A nanobody against an S-protein homolog from Maleae

The nanobody covered a patch of beta strands and adjoining loops on its target, an S-protein homolog from Maleae. The strands offered valine and leucine side chains among charged and polar ones, while the loops carried aromatic and acidic groups.

Target sequence, possibly a single domain: MSDAVTVVIENYLWDQSGDSPLKVHCKSKDDDLGVHAVPLADSYEFKFHPNIFRTTLFYCSFEWPGQFHHFDIYDQGRDGGCVLDESVCLWRIQVNGPCRFNGYTGSYDLLYAWKD

Starting nanobody: QVQLQESGGGLVQAGGSLRLSCAASGSSISKMNLGWYRQAPGKQRELVAVIVKTVTAYADSVKGRFTISRDNAKNTVYLQMDSLRPEDTAVYYCNAEARDERIEDYWGQGTQVTVSS

Structure prediction before any mutation:
């Protein structure tokens, strides 16, 4: 039994034309969280309890005009060291990939490539 | 432009409490990401607490002892620091990040907190 984790997904697509929202659709083995439209500079968050075997995975699609990408936004093996005691994972969605807040440096410097 | 002014720092005995305030002027903080950072001598600046929309998060070293909050009517962000320890000694900085096209960061000048044993 583990403490709850909050994943926060912020739309950081500042260089994209128009006001089109980022569409985020996340799933796990047991849950489909549905499609959420996230306006620029706004965020979508969800909360869950990671399993005791440390295998919890949330995989997501990210869509905006002309672009469709996939990324595992929470992988318990990779993200067990999420921001500030493993309870909050802060993500900024950028054109070149999602970027996670690094609690050790105090900045968004953990840039990942899209999983396409 | 947004200007941030910290206050409430000082000297306090271990186990004591302080409340830091960060008054903002120039624009409303209601739509900004807000944070407190600290820097001890010879160390890199580190995140202490953050508010992103409605979600708060804390560094492991302060969780359960420090509380970040905001008062939008007073355009002020707070850091309540309880059960202070000598290792909390640092200059504390208020940060606000505008969620707009330019993504501008604003920083205060810092306030010294010194915790004696």

Residues are numbered sequentially along each chain, without an antibody scheme. Every verdict on binding came from scoring the interface of a predicted structure, so structures and outcomes alike were computed, not measured.

At the start, the binder's CDR2 lay across target T6, V8, L84, V88 and L90, and formed polar contacts with target D42 and E45. CDR3 reached target Y12, W14, A41 and R92, and the framework met target L84, D85, F101 and G106. Each variant was built on the best design so far and compared with it. Replacements always refer to the binder.

The first variant, A57Y + D100G, scored below the starting design. Binder A57 in CDR2 had rested against target L84 and V88, while D100 in CDR3 only grazed target W14. The variant had no reliable pose. Tyrosine may have crowded the space that alanine filled, though the flexible glycine could also have mattered.

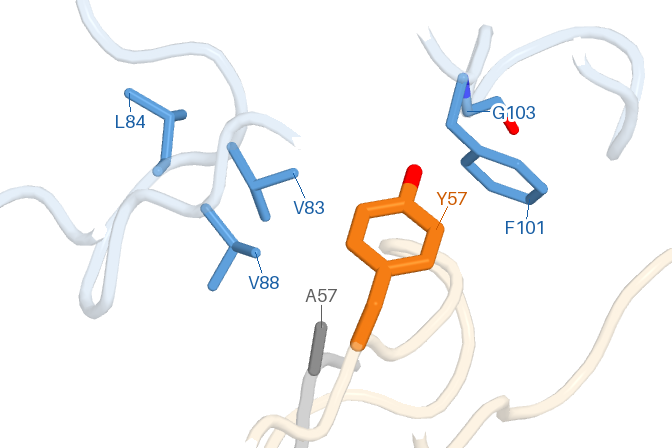
A57Y near target L84, V88 and F101, with the old side chain gray, the new one orange and target residues blue. Each close-up shows one of several predicted models, with close polar atoms joined by dashes; only those that persist from model to model count as bonds in the text.

With V50Y + D100A, predicted binding was essentially unchanged. In CDR2, the tyrosine packed against target L90 and F101, where valine had only skimmed L84 and L90. Binder A100 made a backbone hydrogen bond to target Y12. These added contacts brought no net benefit, and the starting design stayed.

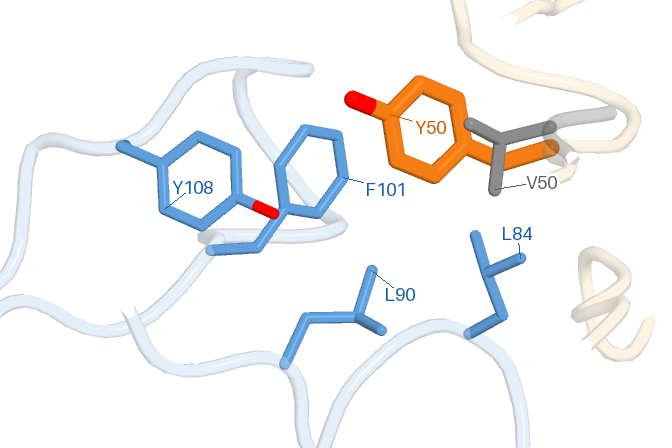
V50Y with target L84, L90, F101 and Y108.

N33S underperformed in silico. This CDR1 asparagine had made only light contact with target E10 and R92, yet with serine the model could not place the binder confidently. The longer amide may suit these charged neighbors better, although such faint contacts explain little.

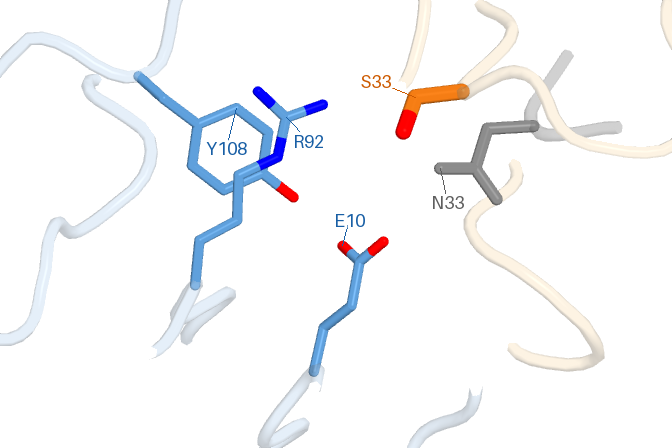
N33S beside target E10, R92 and Y108.

Y58F + R99A also scored below the start. Binder Y58 in CDR2 had brushed target L84, and R99 in CDR3 had hydrogen-bonded to the backbone of target A41. Alanine cannot make that side-chain bond, but with two replacements and no dependable pose, the cause remained open.

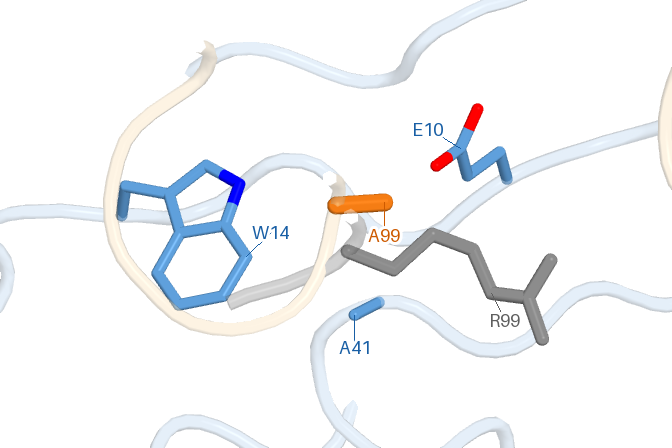
R99A with target E10, W14 and A41.

D105Q improved predicted binding and became the best design so far. Neither side chain at this CDR3 position held a steady target contact, and packing was actually lost between binder A57 and target L84, and between binder E101 and target W14. The contacts did not explain the gain. Removing a negative charge may have helped against an acidic surface.

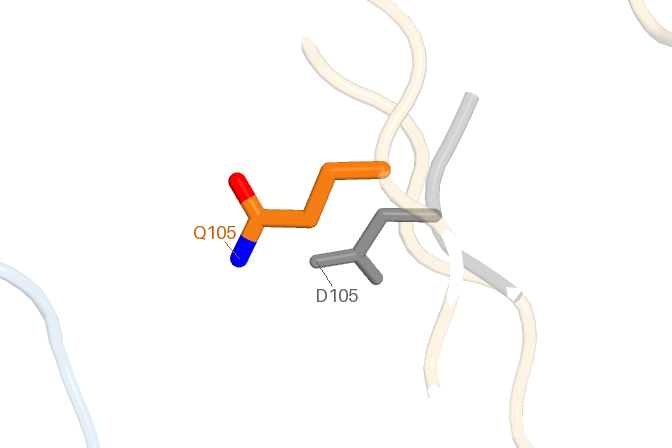
D105Q, with no target residue close enough to be drawn.

V52W + K53Y made binding less likely, by the model. In CDR2, V52 had packed against target L90, and K53 had formed a salt bridge with target D42. No trustworthy pose emerged. Two adjacent aromatic rings may have been too bulky for this part of the strands.

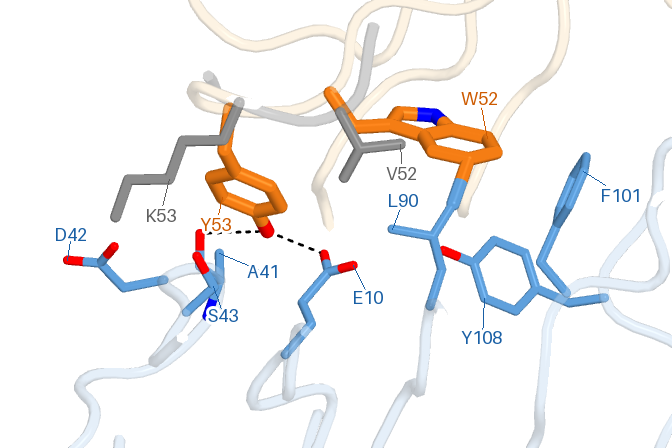
V52W and K53Y with target E10, D42, S43 and L90.

R99L scored about level with the best design so far and was not kept. The arginine had paired with target E10 and hydrogen-bonded to the backbone of target A41. Leucine made only glancing contacts with those residues and with target Y12, W14 and R92, so a positive charge here appeared dispensable.

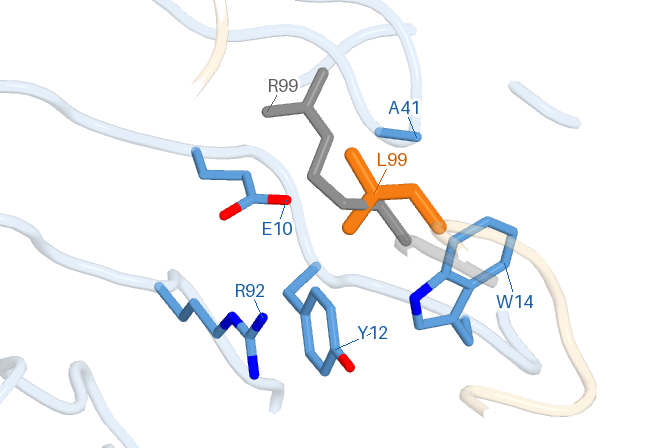
R99L among target E10, Y12, W14, A41 and R92.

K53L + A59I likewise left predicted binding about where it was. Leucine gave up the salt bridge to target D42 and packed against target S43. Further along CDR2, position 59 lost its slight touch on target L84, while binder E101 regained packing on target W14. The new packing may have offset the lost bridge. Neither replacement was retained.

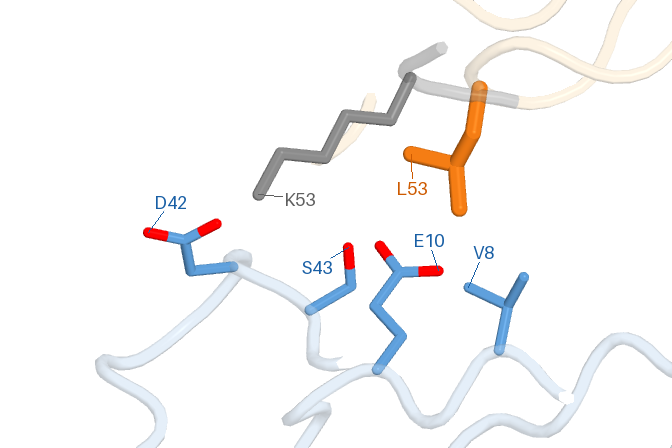
K53L with target E10, D42 and S43.

For E97D, the model gave a similar score. Both acids at this CDR3 position formed a salt bridge with target R92, suggesting that the pairing tolerated a shorter side chain. Glutamate stayed.

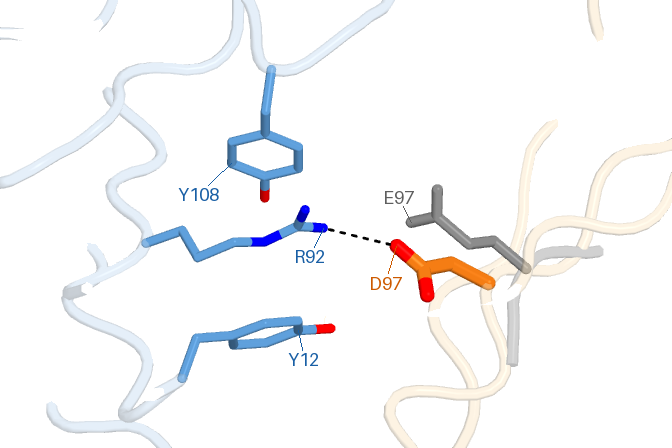
E97D beside target Y12, R92 and Y108.

V55A reduced predicted binding. The CDR2 valine had packed against target V8 and V88, and the alanine variant had no confident placement. Losing two methyl groups probably left this hydrophobic contact underfilled.

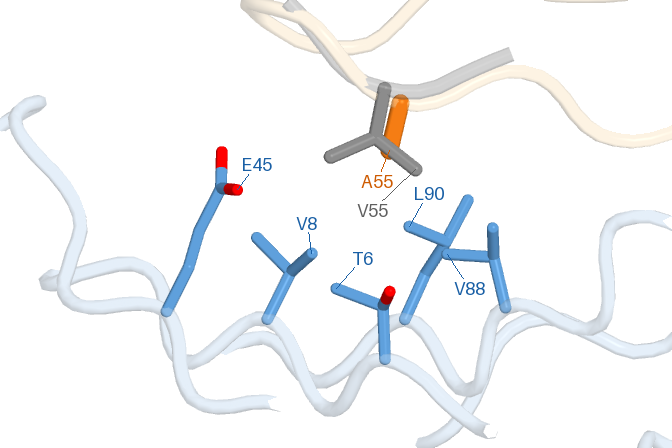
V55A with target T6, V8, V88 and L90.

D100E + I103G outperformed the best design so far in silico and took its place. Binder E100 lightly touched target W14 and A41, while the glycine kept only a trace of isoleucine's packing on target Y12. The pose shifted, and binder R102 gained a backbone hydrogen bond to target Y12 and a salt bridge with target D15. Glycine may have freed CDR3 to settle differently, but the two replacements were not tested separately.

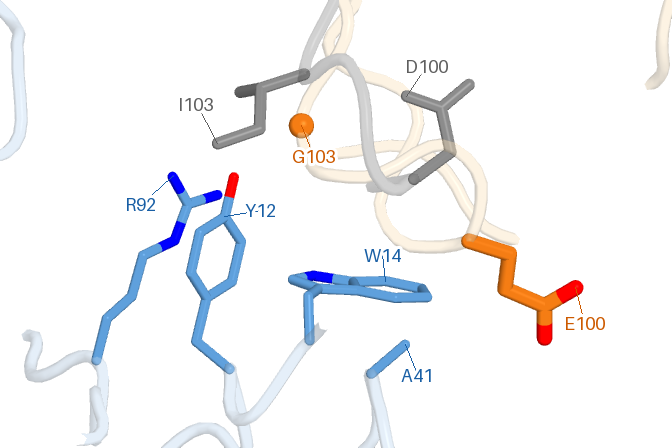
D100E and I103G with target Y12, W14, A41 and R92.

E101P scored below this new design. Glutamate had held no steady target contact, and proline just reached target W14. Binder V55 and R99 gained packing on target T6 and A41, respectively, but binder R102 lost its salt bridge with target D15. Proline restricts the backbone and may have pulled its neighbor out of position.

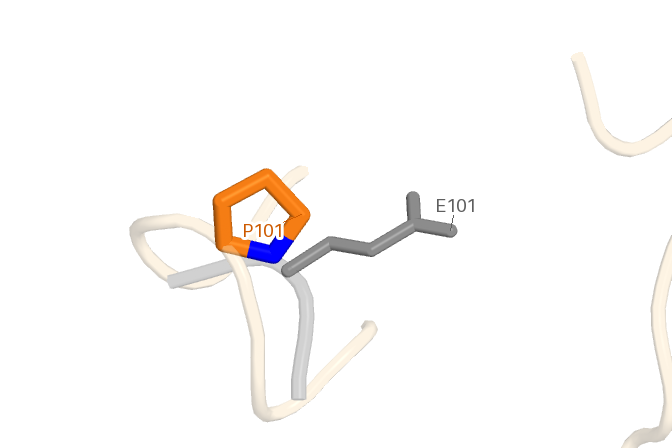
E101P, with the old binder laid onto the new pose and no target residue close enough to be drawn.

With V52G + G103N, predicted binding fell sharply, and the pose was too uncertain to interpret. Glycine removed the side chain that had packed on target L90, while asparagine added one to CDR3 near target Y12. Lost hydrophobic packing and a less flexible loop were both plausible causes.

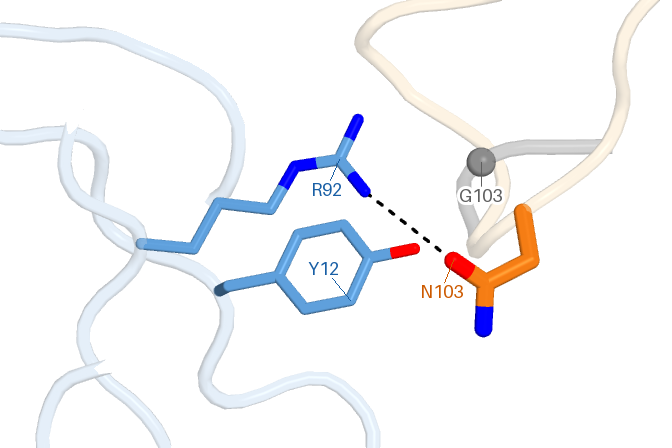
G103N near target Y12 and R92.

V52N + E101R also scored far below the best design so far. Asparagine only skimmed target V8 and L90, replacing valine's packing on L90, and position 101 had no steady contact before or after. A polar amide seemed poorly suited to these hydrocarbon neighbors, though the charge reversal in CDR3 may have contributed.

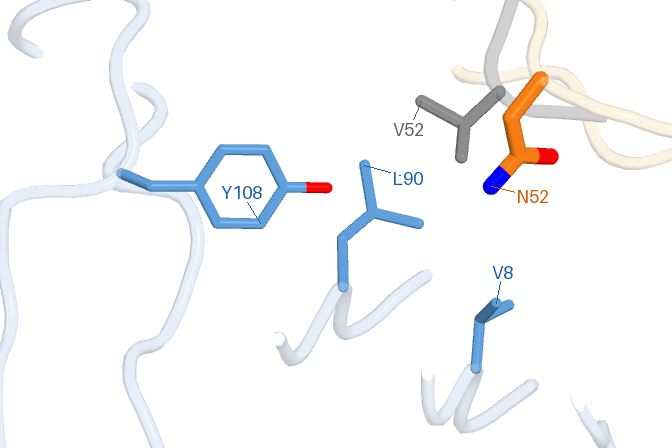
V52N with target V8, L90 and Y108.

Y58E + R99M greatly improved predicted binding, and both replacements were carried forward. Methionine packed against target Y12 and A41, where arginine had by then only brushed target E10, W14 and A41. Binder E58 traded tyrosine's light contact with target L84 for a place near target D85, a like charge that would not obviously help.

Elsewhere, binder N33 gained a hydrogen bond to target E10, binder D60 gained one to the backbone of target D85, and binder V55 packed on target T6. Binder R102 lost its backbone bond to target Y12. Flexible, unbranched methionine may have fitted where leucine had merely grazed, but the surrounding design had changed since then, and neither replacement was isolated.

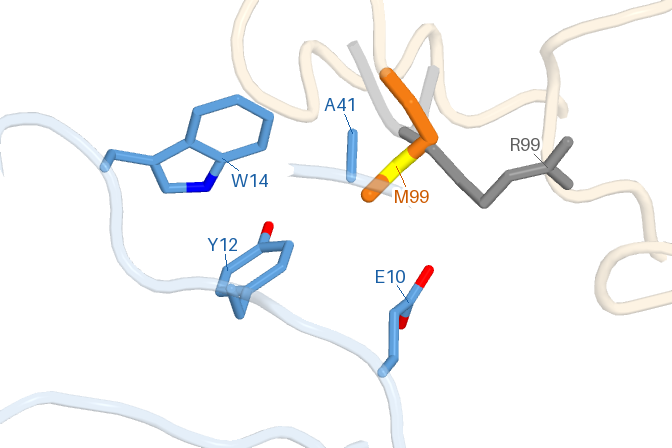
R99M among target E10, Y12, W14 and A41.

A57V + R102K made little difference to predicted binding and was set aside. Valine packed on target E86, V88 and L90 in place of L84 and V88. Lysine preserved arginine's packing on target W14 and its salt bridge with target D15, suggesting that either basic residue could serve. Binder L47, V50 and M99 gained packing, while binder V52 lost its packing on target L90 and binder D60 lost its bond to target D85.

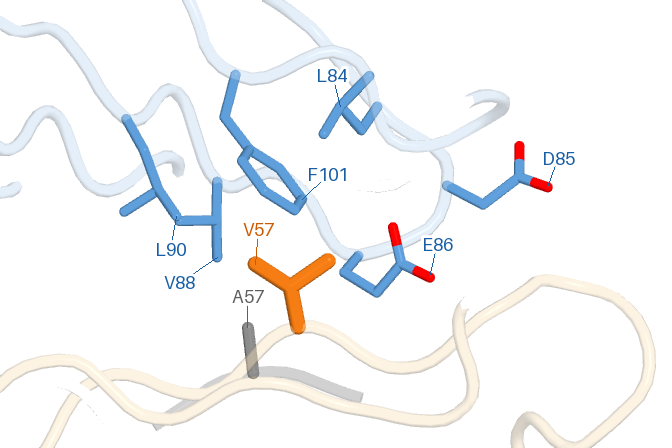
A57V with target L84, E86, V88 and L90.

A57D + E58K was much less likely to bind, by the model. Aspartate lay against target V83 and V88, close to the negative target D85, while lysine only touched target L84 and formed no salt bridge. Hydrogen bonds from binder D60 to the target D85 backbone and from binder E97 to target Y12 disappeared. An acid among hydrophobic groups and near a like charge was a plausible liability, though the lysine may have shared the cost.

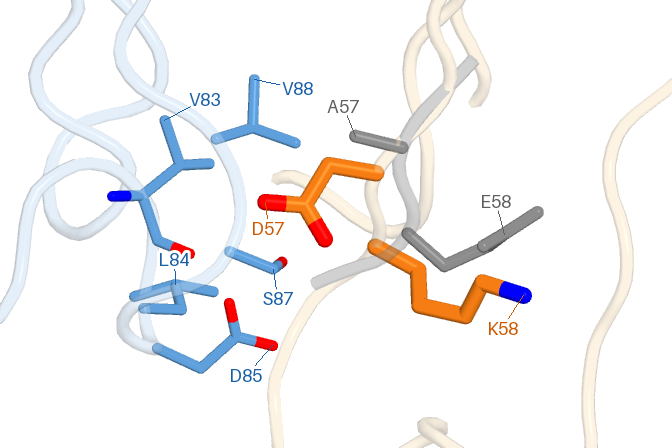
A57D and E58K with target V83, L84, D85 and V88.

V52I scored below the best design so far. Isoleucine kept the packing on target L90 and added contact with target E10, but framework residue Y37 of the binder lost both its packing and its hydrogen bond at target G106. One extra carbon may have nudged the binder away, implying a narrow size tolerance at position 52.

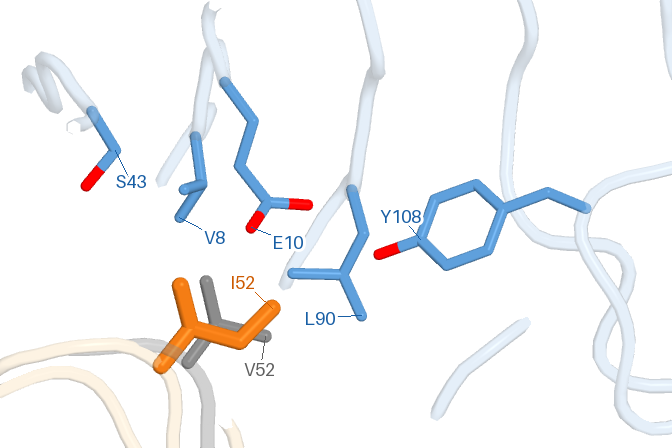
V52I with target V8, E10, S43 and L90.

The best design overall was the one reached with Y58E + R99M, carrying Y58E + R99M + D100E + I103G + D105Q in all. It scored far above the start, with a confidently predicted interface.

Final nanobody: QVQLQESGGGLVQAGGSLRLSCAASGSSISKMNLGWYRQAPGKQRELVAVIVKTVTAEADSVKGRFTISRDNAKNTVYLQMDSLRPEDTAVYYCNAEAMEERGEQYWGQGTQVTVSS

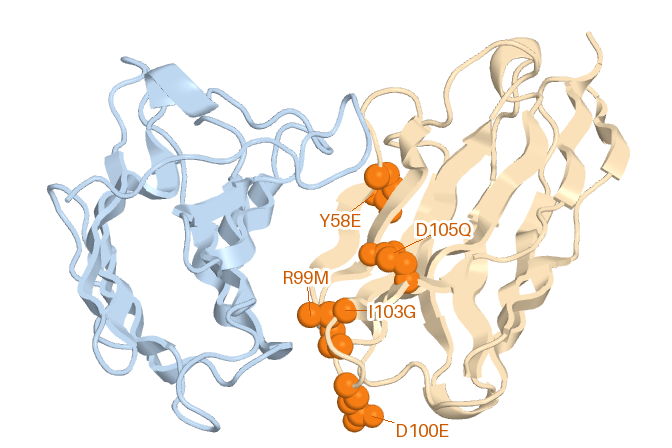
The final complex, with the target pale blue, the binder pale orange and side chains that differ from the start as orange spheres.

The predictions favored compact hydrophobic CDR2 side chains on this target: valine at binder position 52 against target L90, valine at 55 against target T6 and V8, and alanine or valine at 57 against target V88. In CDR3, they were best with methionine at 99 against target Y12 and A41, and accepted either acid at 97 opposite target R92 and either lysine or arginine at 102 beside target W14 and D15. They also favored glutamine over aspartate at 105 and, only as parts of pairs, glutamate at 58 and 100 and glycine at 103.

Around this core, the favored design kept binder N33 bonded to target E10, binder K53 and T54 at target D42 and E45, and the framework's Y37, L47 and D60 against the target's loops. The predictions argued against shortening binder residues 33 or 55, enlarging 52, or placing proline at 101. Less certainly, because these came in pairs, they disfavored glycine or asparagine at 52 and a bulky or acidic side chain at 57.